The target is a bacterial DUF4433 domain-containing protein.

Target sequence: MNVTEVIAGRGIEEVLHFTTNHGLTGILRTGAIMSRKRLPDEDRLVYIFEPNAKYRRDIEWLNYVNLSISDINWSFFNIAANKWYKGTEKWWCILSFRPEIMEHEGVIFSTTNNKYDACKREAGYSGLEALFGSPIIEYDSGDIAIRGTNHLSNRPTSNQAEVLYPKKLSIDFLQKIYVRHEEELDALAGIFEFLSIPPVNVELAPGRFLGEQHQ

Starting binder sequence: GKTKEEYEDEMLADFSINEAYQHLMGLVVMNEPLTDEQIEEAKEALNIIVEGIKPIDKEEGEEVEKERNVIHEEVPRRDIPKALLKVLEKVGY

Modelled complex:
């Protein structure tokens, strides 16, 4: 069995990345979502500005772009959206990539949030299949994701499951952009024109930005 | 281990840095002069990135000899990354 067969068998149609218009304009100008490791000499910036540095244990993952399968990480999106600062005109969008990117060399799959100690990481067919297993331990043994009878086949068991794409993800694989509000359709069309780049299909899809609603 | 809140704070910091980085790199690849607004956006993005960068440390909570000494006031230009130099030049530093 291989990644291609899992994609087809589960009906996976997209791999997602949420960002703001600020990140988006950068991505469109450079032609890719870049991993943070692409900022060379990161340690030397520390010397310039006196970091109030904290120990980092996740340096090896800075060479990866974090993506979601079929749905965004709603838990994290809600946190980011509630804490996003004001001052500039910022709005959210979701970048939808062709699922074939999961077949690319070096792609790693994480069963839940890659920062959680309990996550399992693996490449290839077995790595991708593990995201659809049940149960998935998330933060700790008391925080478990399971697949109910109504859990969609193309959605990982954990809402926080990740695709870790190495180095940078080219917009050559970008198939669609989702926005929340009608005015953002016009704003995005303006961005394509201003940057003199071919437009990408844009869809008004406020439902894709909703986190889980309960109690 | 970290609390759930500590993980969330780290995710937010990483998200903020990644957003700033994408935006800044977009400005760096432009051939045109930056507008005043773009200069201010670049300065803000640079500050976010700089504040978020942490030294590599292999010890958890233990004292680690920091060979990368902190230098606040003086850094030779040759030691500044080329991408950052392009940003500094575009914003007028």
């Amino acid at each position: 069995m291989n990644v291609t067969e899992v994609i087809a068998g589960r009906g996976i149609e997209e791999v997602l990345h949420f960002t703001t218009n600020h990140g988006l304009t950068g991505i469109l100008r450079t032609g890719a979502i870049m991993s943070r490791k692409r900022l060379p000499d990161e340690d030397r910036l520390v010397y310039i500005f006196e970091p109030n540095a904290k120990y980092r244990r996740d340096i090896e993952w800075l060479n990866y772009v974090n993506l979601s399968i079929s749905d965004i990480n709603w838990s994290f999106f809600n946190i980011a959206a509630n804490k996003w600062y004001k001052g500039t005109e910022k709005w959210w969008c979701i970048l939808s990539f062709r699922p074939e990117i999961m077949e690319h060399e070096g792609v790693i799959f994480s069963t839940t949030n890659n920062k959680y100690d309990a996550c399992k990481r693996e490449a290839g067919y077995s790595g991708l299949e593990a995201l659809f297993g049940s149960p998935i331990i998330e933060y700790d043994s008391g925080d478990i994701a399971i697949r109910g009878t109504n859990h969609l086949s193309n959605r990982p068991t954990s809402n926080q499951a990740e695709v870790l794409y190495p180095k940078k993800l080219s917009i050559d694989f970008l198939q669609k952009i989702y926005v929340r509000h009608e005015e953002e359709l016009d704003a995005l069309a303006g961005i394509f024109e201003f940057l003199s780049i071919p437009p990408v299909n844009v869809e008004l899809a406020p439902g894709r930005f909703l986190g889980e609603q309960h109690q | 281990g970290k609390t759930k809140e500590e993980y969330e704070d780290e995710m937010l910091a990483d998200f903020s840095i990644n957003e700033a980085y994408q935006h800044l790199m977009g400005l760096v690849v432009m051939n045109e002069p930056l507008t005043d607004e773009q200069i201010e956006e670049a300065k803000e993005a640079l500050n976010i990135i700089v504040e978020g960068i942490k030294p590599i440390d292999k010890e958890e909570g233990e004292e680690v000899e920091k060979e990368r000494n902190v230098i606040h006031e003086e850094v030779p230009r040759r030691d500044i990354p080329k991408a950052l130099l392009k940003v500094l030049e575009k914003v007028g530093y």

All structures and binding effects described here are predicted by computation rather than measured in a laboratory.

## Step 1: Positions 7 and 16

What does Y7->K + S16->K do in the binder's first helix?

Prediction: The modelled interface is about as good as before, so the parent sequence stays. Binder Y7 packs against target K115, Y116 and Y139 and hydrogen-bonds to D117. Lysine gives up Y139 but forms salt bridges with target D117 and D140, while binder K16 reaches target W84. These gains may offset the lost aromatic packing.

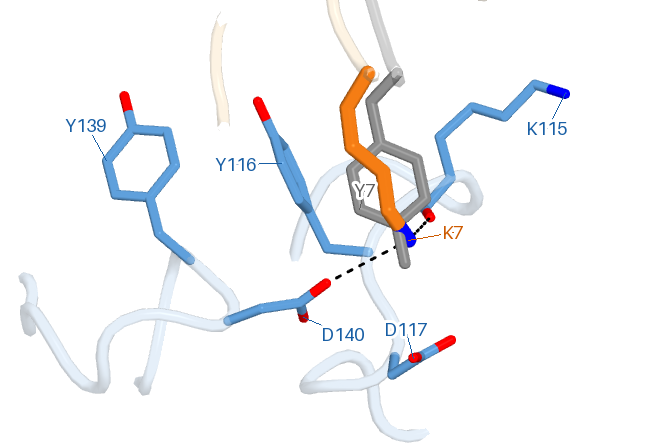
Y7->K beside target K115, Y116, D117, Y139 and D140, with the old side chain gray, the new one orange and target residues blue. Throughout, dashed lines are the polar contacts of just the one model drawn; a bond that most other predictions lack is treated as absent in the text.

## Step 2: Positions 9 and 44

How does the binder respond to D9->F + E44->D?

Prediction: Computed binding hardly changes, and neither substitution is kept. The F9 ring settles against target W84, but binder F15 and E19 lose that same tryptophan, suggesting an exchange of contacts with little net gain. Position 44 has no lasting target contact with either acid.

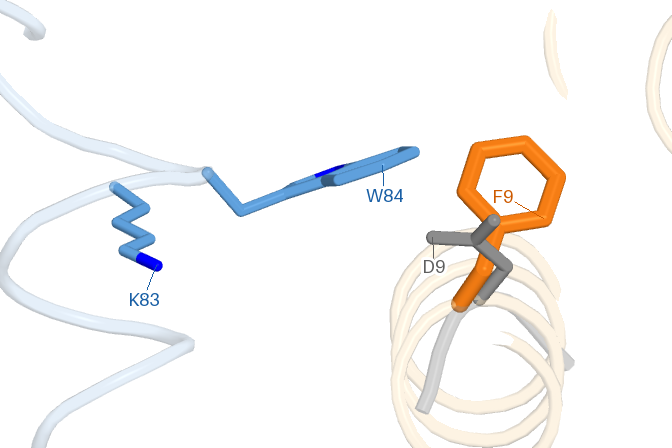
D9->F with target K83 and W84.

## Step 3: Positions 12 and 72

What follows from L12->M + H72->F?

Prediction: The pair is predicted to stabilize the complex, and this design becomes the parent sequence. Binder M12 keeps leucine's contacts with target F76, I79 and A80, trading K83 for W84 and Y85. Flexible methionine plausibly fits this aromatic patch better. Binder F72 finds no consistent partner, although its contribution cannot be separated out.

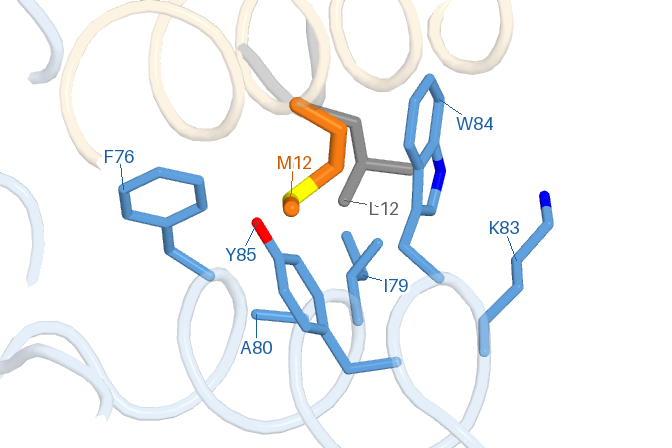
L12->M among target F76, I79, A80, K83, W84 and Y85.

## Step 4: Positions 18 and 26

How does the first helix fare with N18->T + G26->L?

Prediction: The modelled interface deteriorates sharply, and the pair is discarded. Binder T18 loses asparagine's hydrogen bond to target R36. Leucine presses against target T25 and R29, where glycine only grazed the surface. The binder shifts, and its M12 leaves target Y85. Crowding at position 26 is a plausible cause, though either substitution could be responsible.

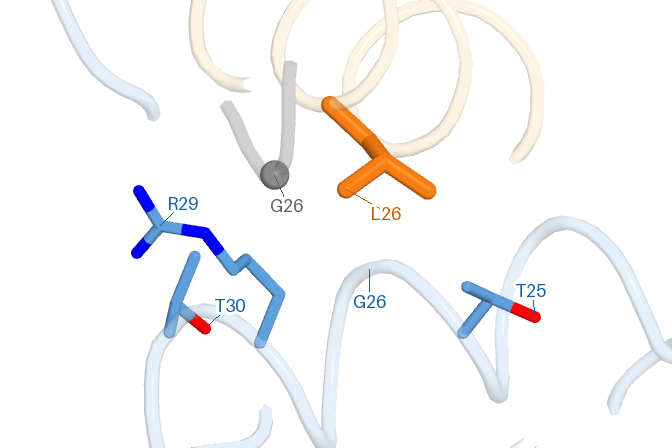
G26->L near target T25, G26, R29 and T30.

## Step 5: Positions 9 and 16

What is the effect of D9->G + S16->I?

Prediction: This is a comparable predicted binder, so the parent sequence stands. Binder I16 replaces serine's hydrogen bond to target Y85 with packing on W84 and Y85, while G9 nearly loses touch with W84. Binder D14 and N18 also lose their bonds to target R36, so the N18 bond alone probably does not explain step 4.

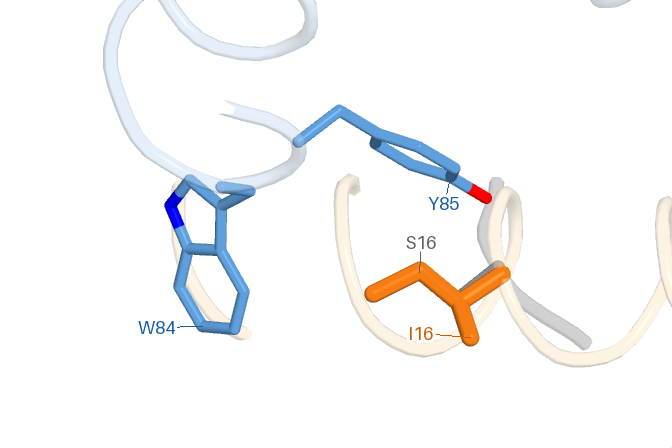
S16->I with target W84 and Y85.

## Step 6: Positions 23 and 60

Where does H23->F + E60->L take the design?

Prediction: It is expected to be a stronger binder, and both substitutions are carried forward. Binder F23 rests on target H22 as histidine did, now with a more hydrophobic ring. In the third helix, L60 gives up glutamate's contact with target I48. The pose moves, and binder E44 gains a salt bridge with target K90. The contacts do not reveal which substitution helps.

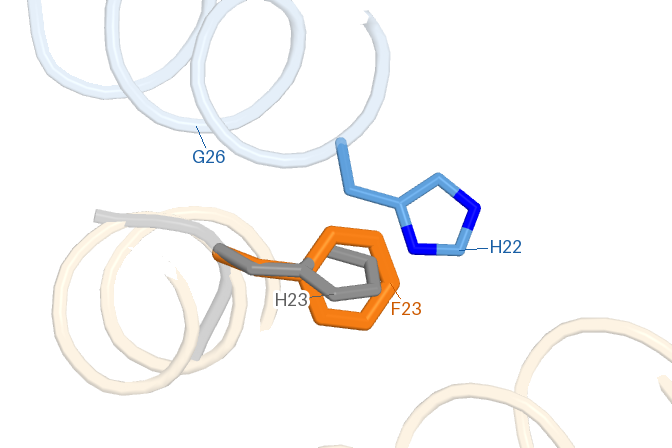
H23->F beside target H22 and G26.

## Step 7: Positions 7 and 60

What happens with Y7->I + L60->N?

Prediction: These substitutions are predicted to destabilize the complex and are dropped. Binder I7 still touches target K115 and Y116 but loses Y139 and the hydrogen bond to D117. Tyrosine and the lysine of step 1 can both engage that aspartate, so a polar tip may matter. Binder N60, like L60, has no regular target contact, but could still share the blame.

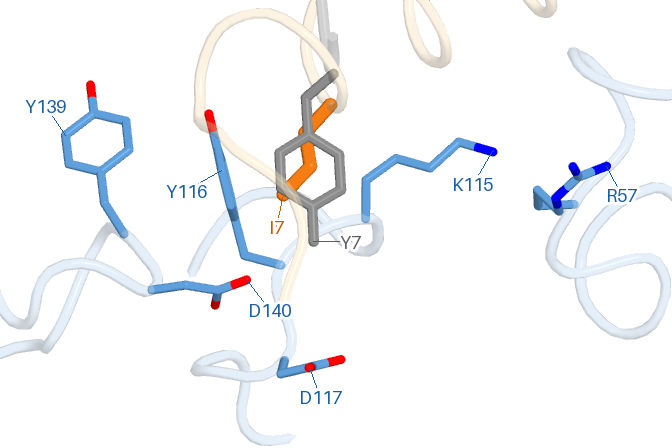
Y7->I near target K115, Y116, D117 and Y139.

## Step 8: Positions 12 and 60

What comes of restoring two starting residues, M12->L + L60->E?

Prediction: The result is a poorer predicted binder, so M12 and L60 remain. Binder L12 holds target I79, A80 and W84 but loses F76 and Y85, consistent with methionine covering this patch better. Binder E60 gains a salt bridge with target R44 and touches I48, so new contacts alone do not guarantee improvement.

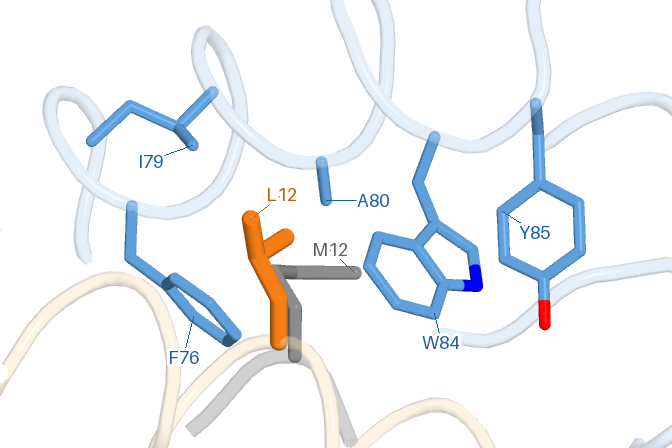
M12->L among target F76, I79, A80, W84 and Y85.

## Step 9: Positions 22 and 38

How does Q22->R + Q38->F affect the complex?

Prediction: The modelled interface deteriorates, and the parent sequence is retained. Binder Q22 nestles against target G23, G26, I27 and M34, hydrogen-bonding to T30 and the nearby backbone. Arginine keeps only the M34 backbone bond and moves onto I33, suggesting it is too long for the site. Binder F38 loses glutamine's faint contact with target R29.

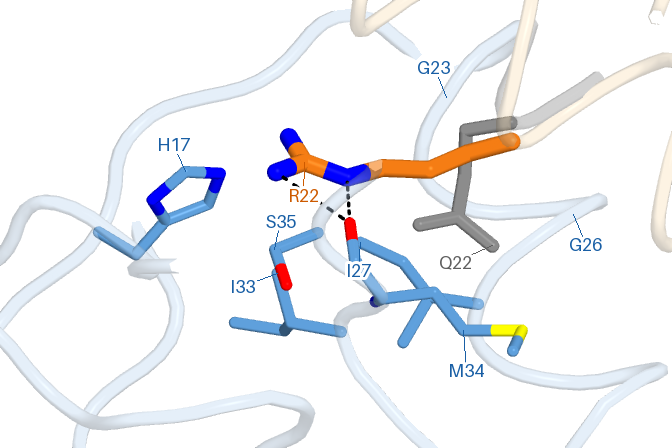
Q22->R near target G23, G26, I27, I33 and M34.

## Step 10: Positions 45 and 90

What do the added acids of A45->D + K90->E bring?

Prediction: The modelled interface improves, giving a new parent sequence. Neither old residue holds a steady contact. In the binder's second helix, D45 now hydrogen-bonds to target H22 and forms a salt bridge with target K90. In its fourth helix, E90 packs against target P51. Negative charge may suit this arginine- and lysine-rich face, though the two effects are not separated.

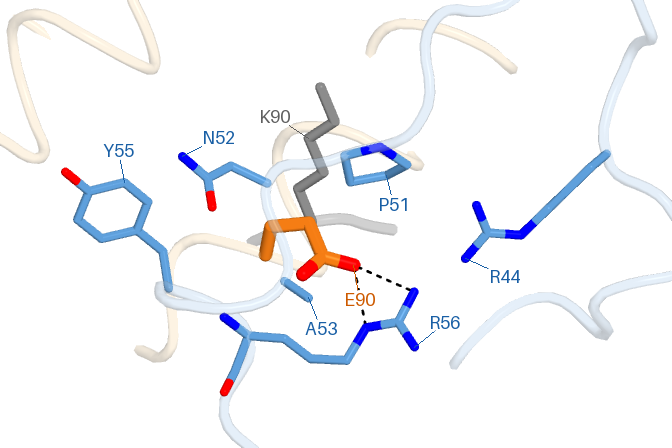
K90->E near target R44, P51, Y55 and R56, with the old binder laid onto the new pose.

## Step 11: Positions 79 and 83

How does the fourth helix take D79->A + A83->S?

Prediction: A weaker binder is expected, and the pair is set aside. Binder A79 loses aspartate's packing on target L45, and S83 loses alanine's light touch on target I48. The design also sheds a negative charge, and serine favors helices less than alanine does. Any of these could contribute.

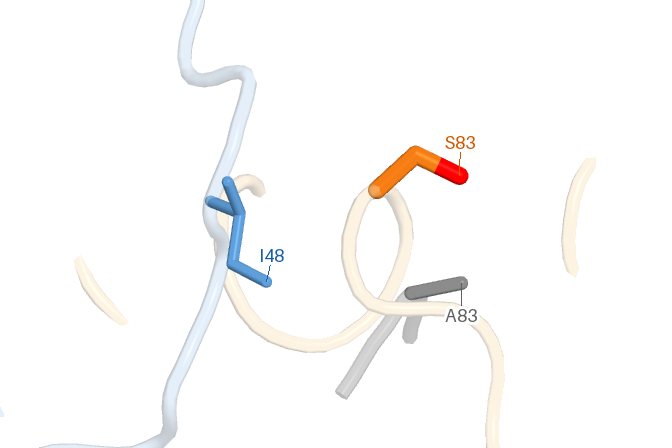
A83->S beside target I48.

## Step 12: Positions 22 and 45

What changes with Q22->N + D45->M?

Prediction: Computed stability is essentially level, and the parent sequence stays. Binder N22 loses target G23 but keeps I27, M34 and the M34 backbone bond, so a shorter amide seems acceptable. Binder M45 packs on target H22 without aspartate's hydrogen bond or salt bridge, suggesting neither is essential.

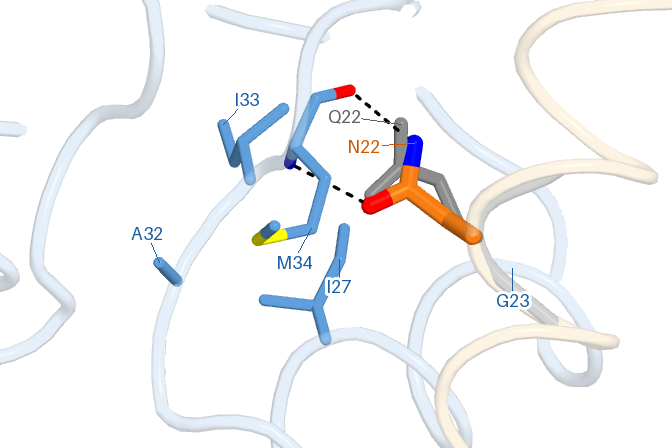
Q22->N near target G23, I27 and M34.

## Step 13: Positions 14 and 70

What is the outcome of D14->N + V70->E?

Prediction: Modelled binding is much the same, and neither substitution is adopted. Binder N14 loses the salt bridge with target R36, but hydrogen-bonds to it through the backbone and still packs on K115. That salt bridge therefore appears dispensable. Binder position 70 has no persistent contact with either side chain.

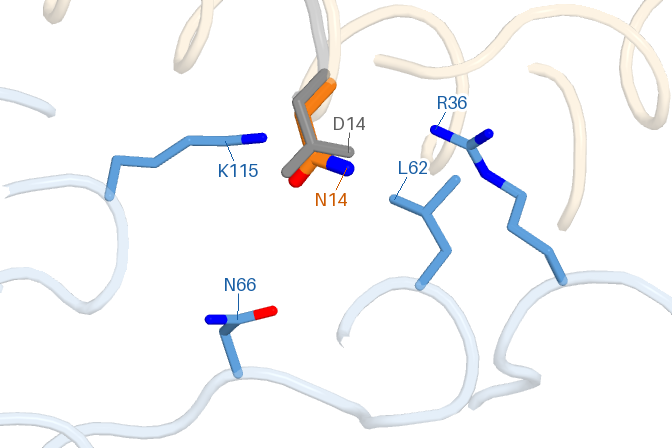
D14->N with target R36 and K115.

## Step 14: Positions 22 and 76

How does the design fare with Q22->H + P76->E?

Prediction: This pair is predicted to destabilize the complex and is not kept. Binder H22 retains target I27 and the M34 backbone bond but, like arginine, moves onto I33 as the pose shifts. The site may prefer a slim amide to a bulkier group. Binder position 76 makes no firm contact either way, though removing proline could alter its loop.

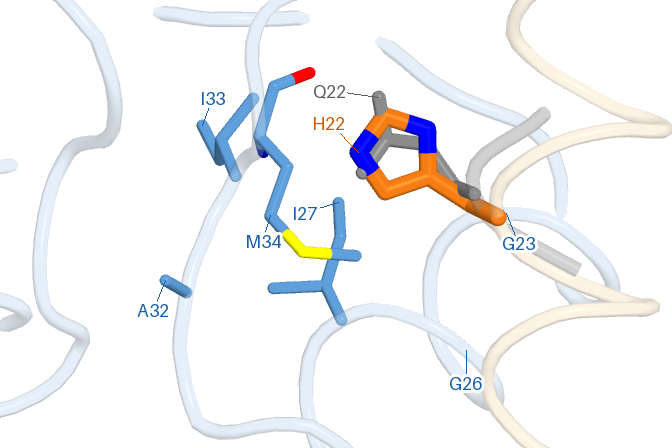
Q22->H near target G23, I27, I33 and M34.

## Step 15: Positions 45 and 74

What results from D45->L + E74->N?

Prediction: The modelled interface neither improves nor deteriorates appreciably, leaving the parent sequence in place. Binder L45 loses target H22 and replaces the salt bridge to target K90 with packing. As with methionine, nonpolar contact seems able to stand in for charge. Binder position 74 has no stable partner before or after.

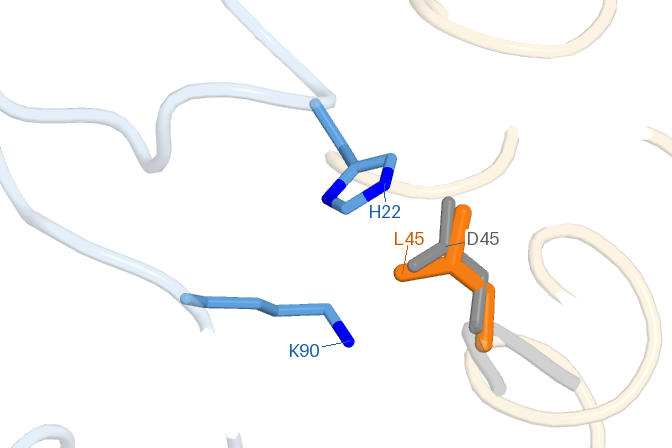
D45->L with target H22 and K90.

## What the target favors

The best design comes from step 10 and is a far better predicted binder than the start, with a confidently modelled interface. It carries L12->M + H23->F + A45->D + E60->L + H72->F + K90->E.

Final binder sequence: GKTKEEYEDEMMADFSINEAYQFLMGLVVMNEPLTDEQIEEAKEDLNIIVEGIKPIDKELGEEVEKERNVIFEEVPRRDIPKALLKVLEEVGY

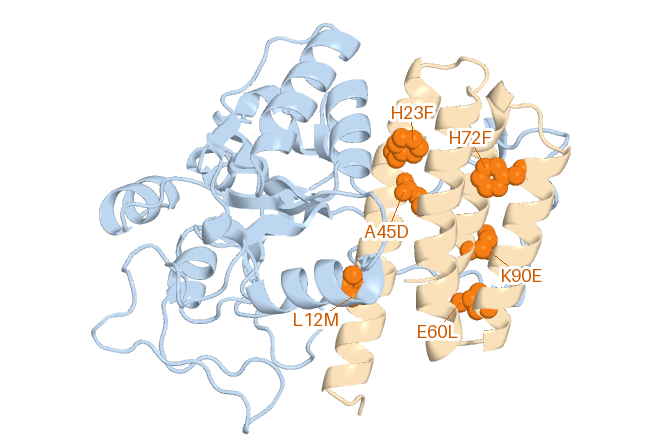
The final complex, with the target pale blue, the binder pale orange and side chains that differ from the start as orange spheres.

The predictions favor a first helix that lays hydrophobic side chains, binder M11, M12 and F15, across the patch around target F76, W84 and Y85. Binder Y7 offers a ring to target Y139 and a polar tip to D117, while E19 hydrogen-bonds to target T19 and T20. Position 22 suits an amide, glutamine or asparagine, that reaches the target M34 backbone, and F23 rests on target H22.

The other helices broaden the interface, with binder L60 ending up against target Y55, D79 against L45 and E90 against P51. Binder position 45 accepts aspartate, methionine or leucine, and positions 9, 14 and 16 also appear tolerant.

Because every substitution comes with a partner, the cautions are inferences. The predictions discourage isoleucine at binder position 7, leucine at 12, arginine or histidine at 22, polar replacements for L60, and D79->A + A83->S. Above all, they disfavor adding bulk at G26 while giving up N18.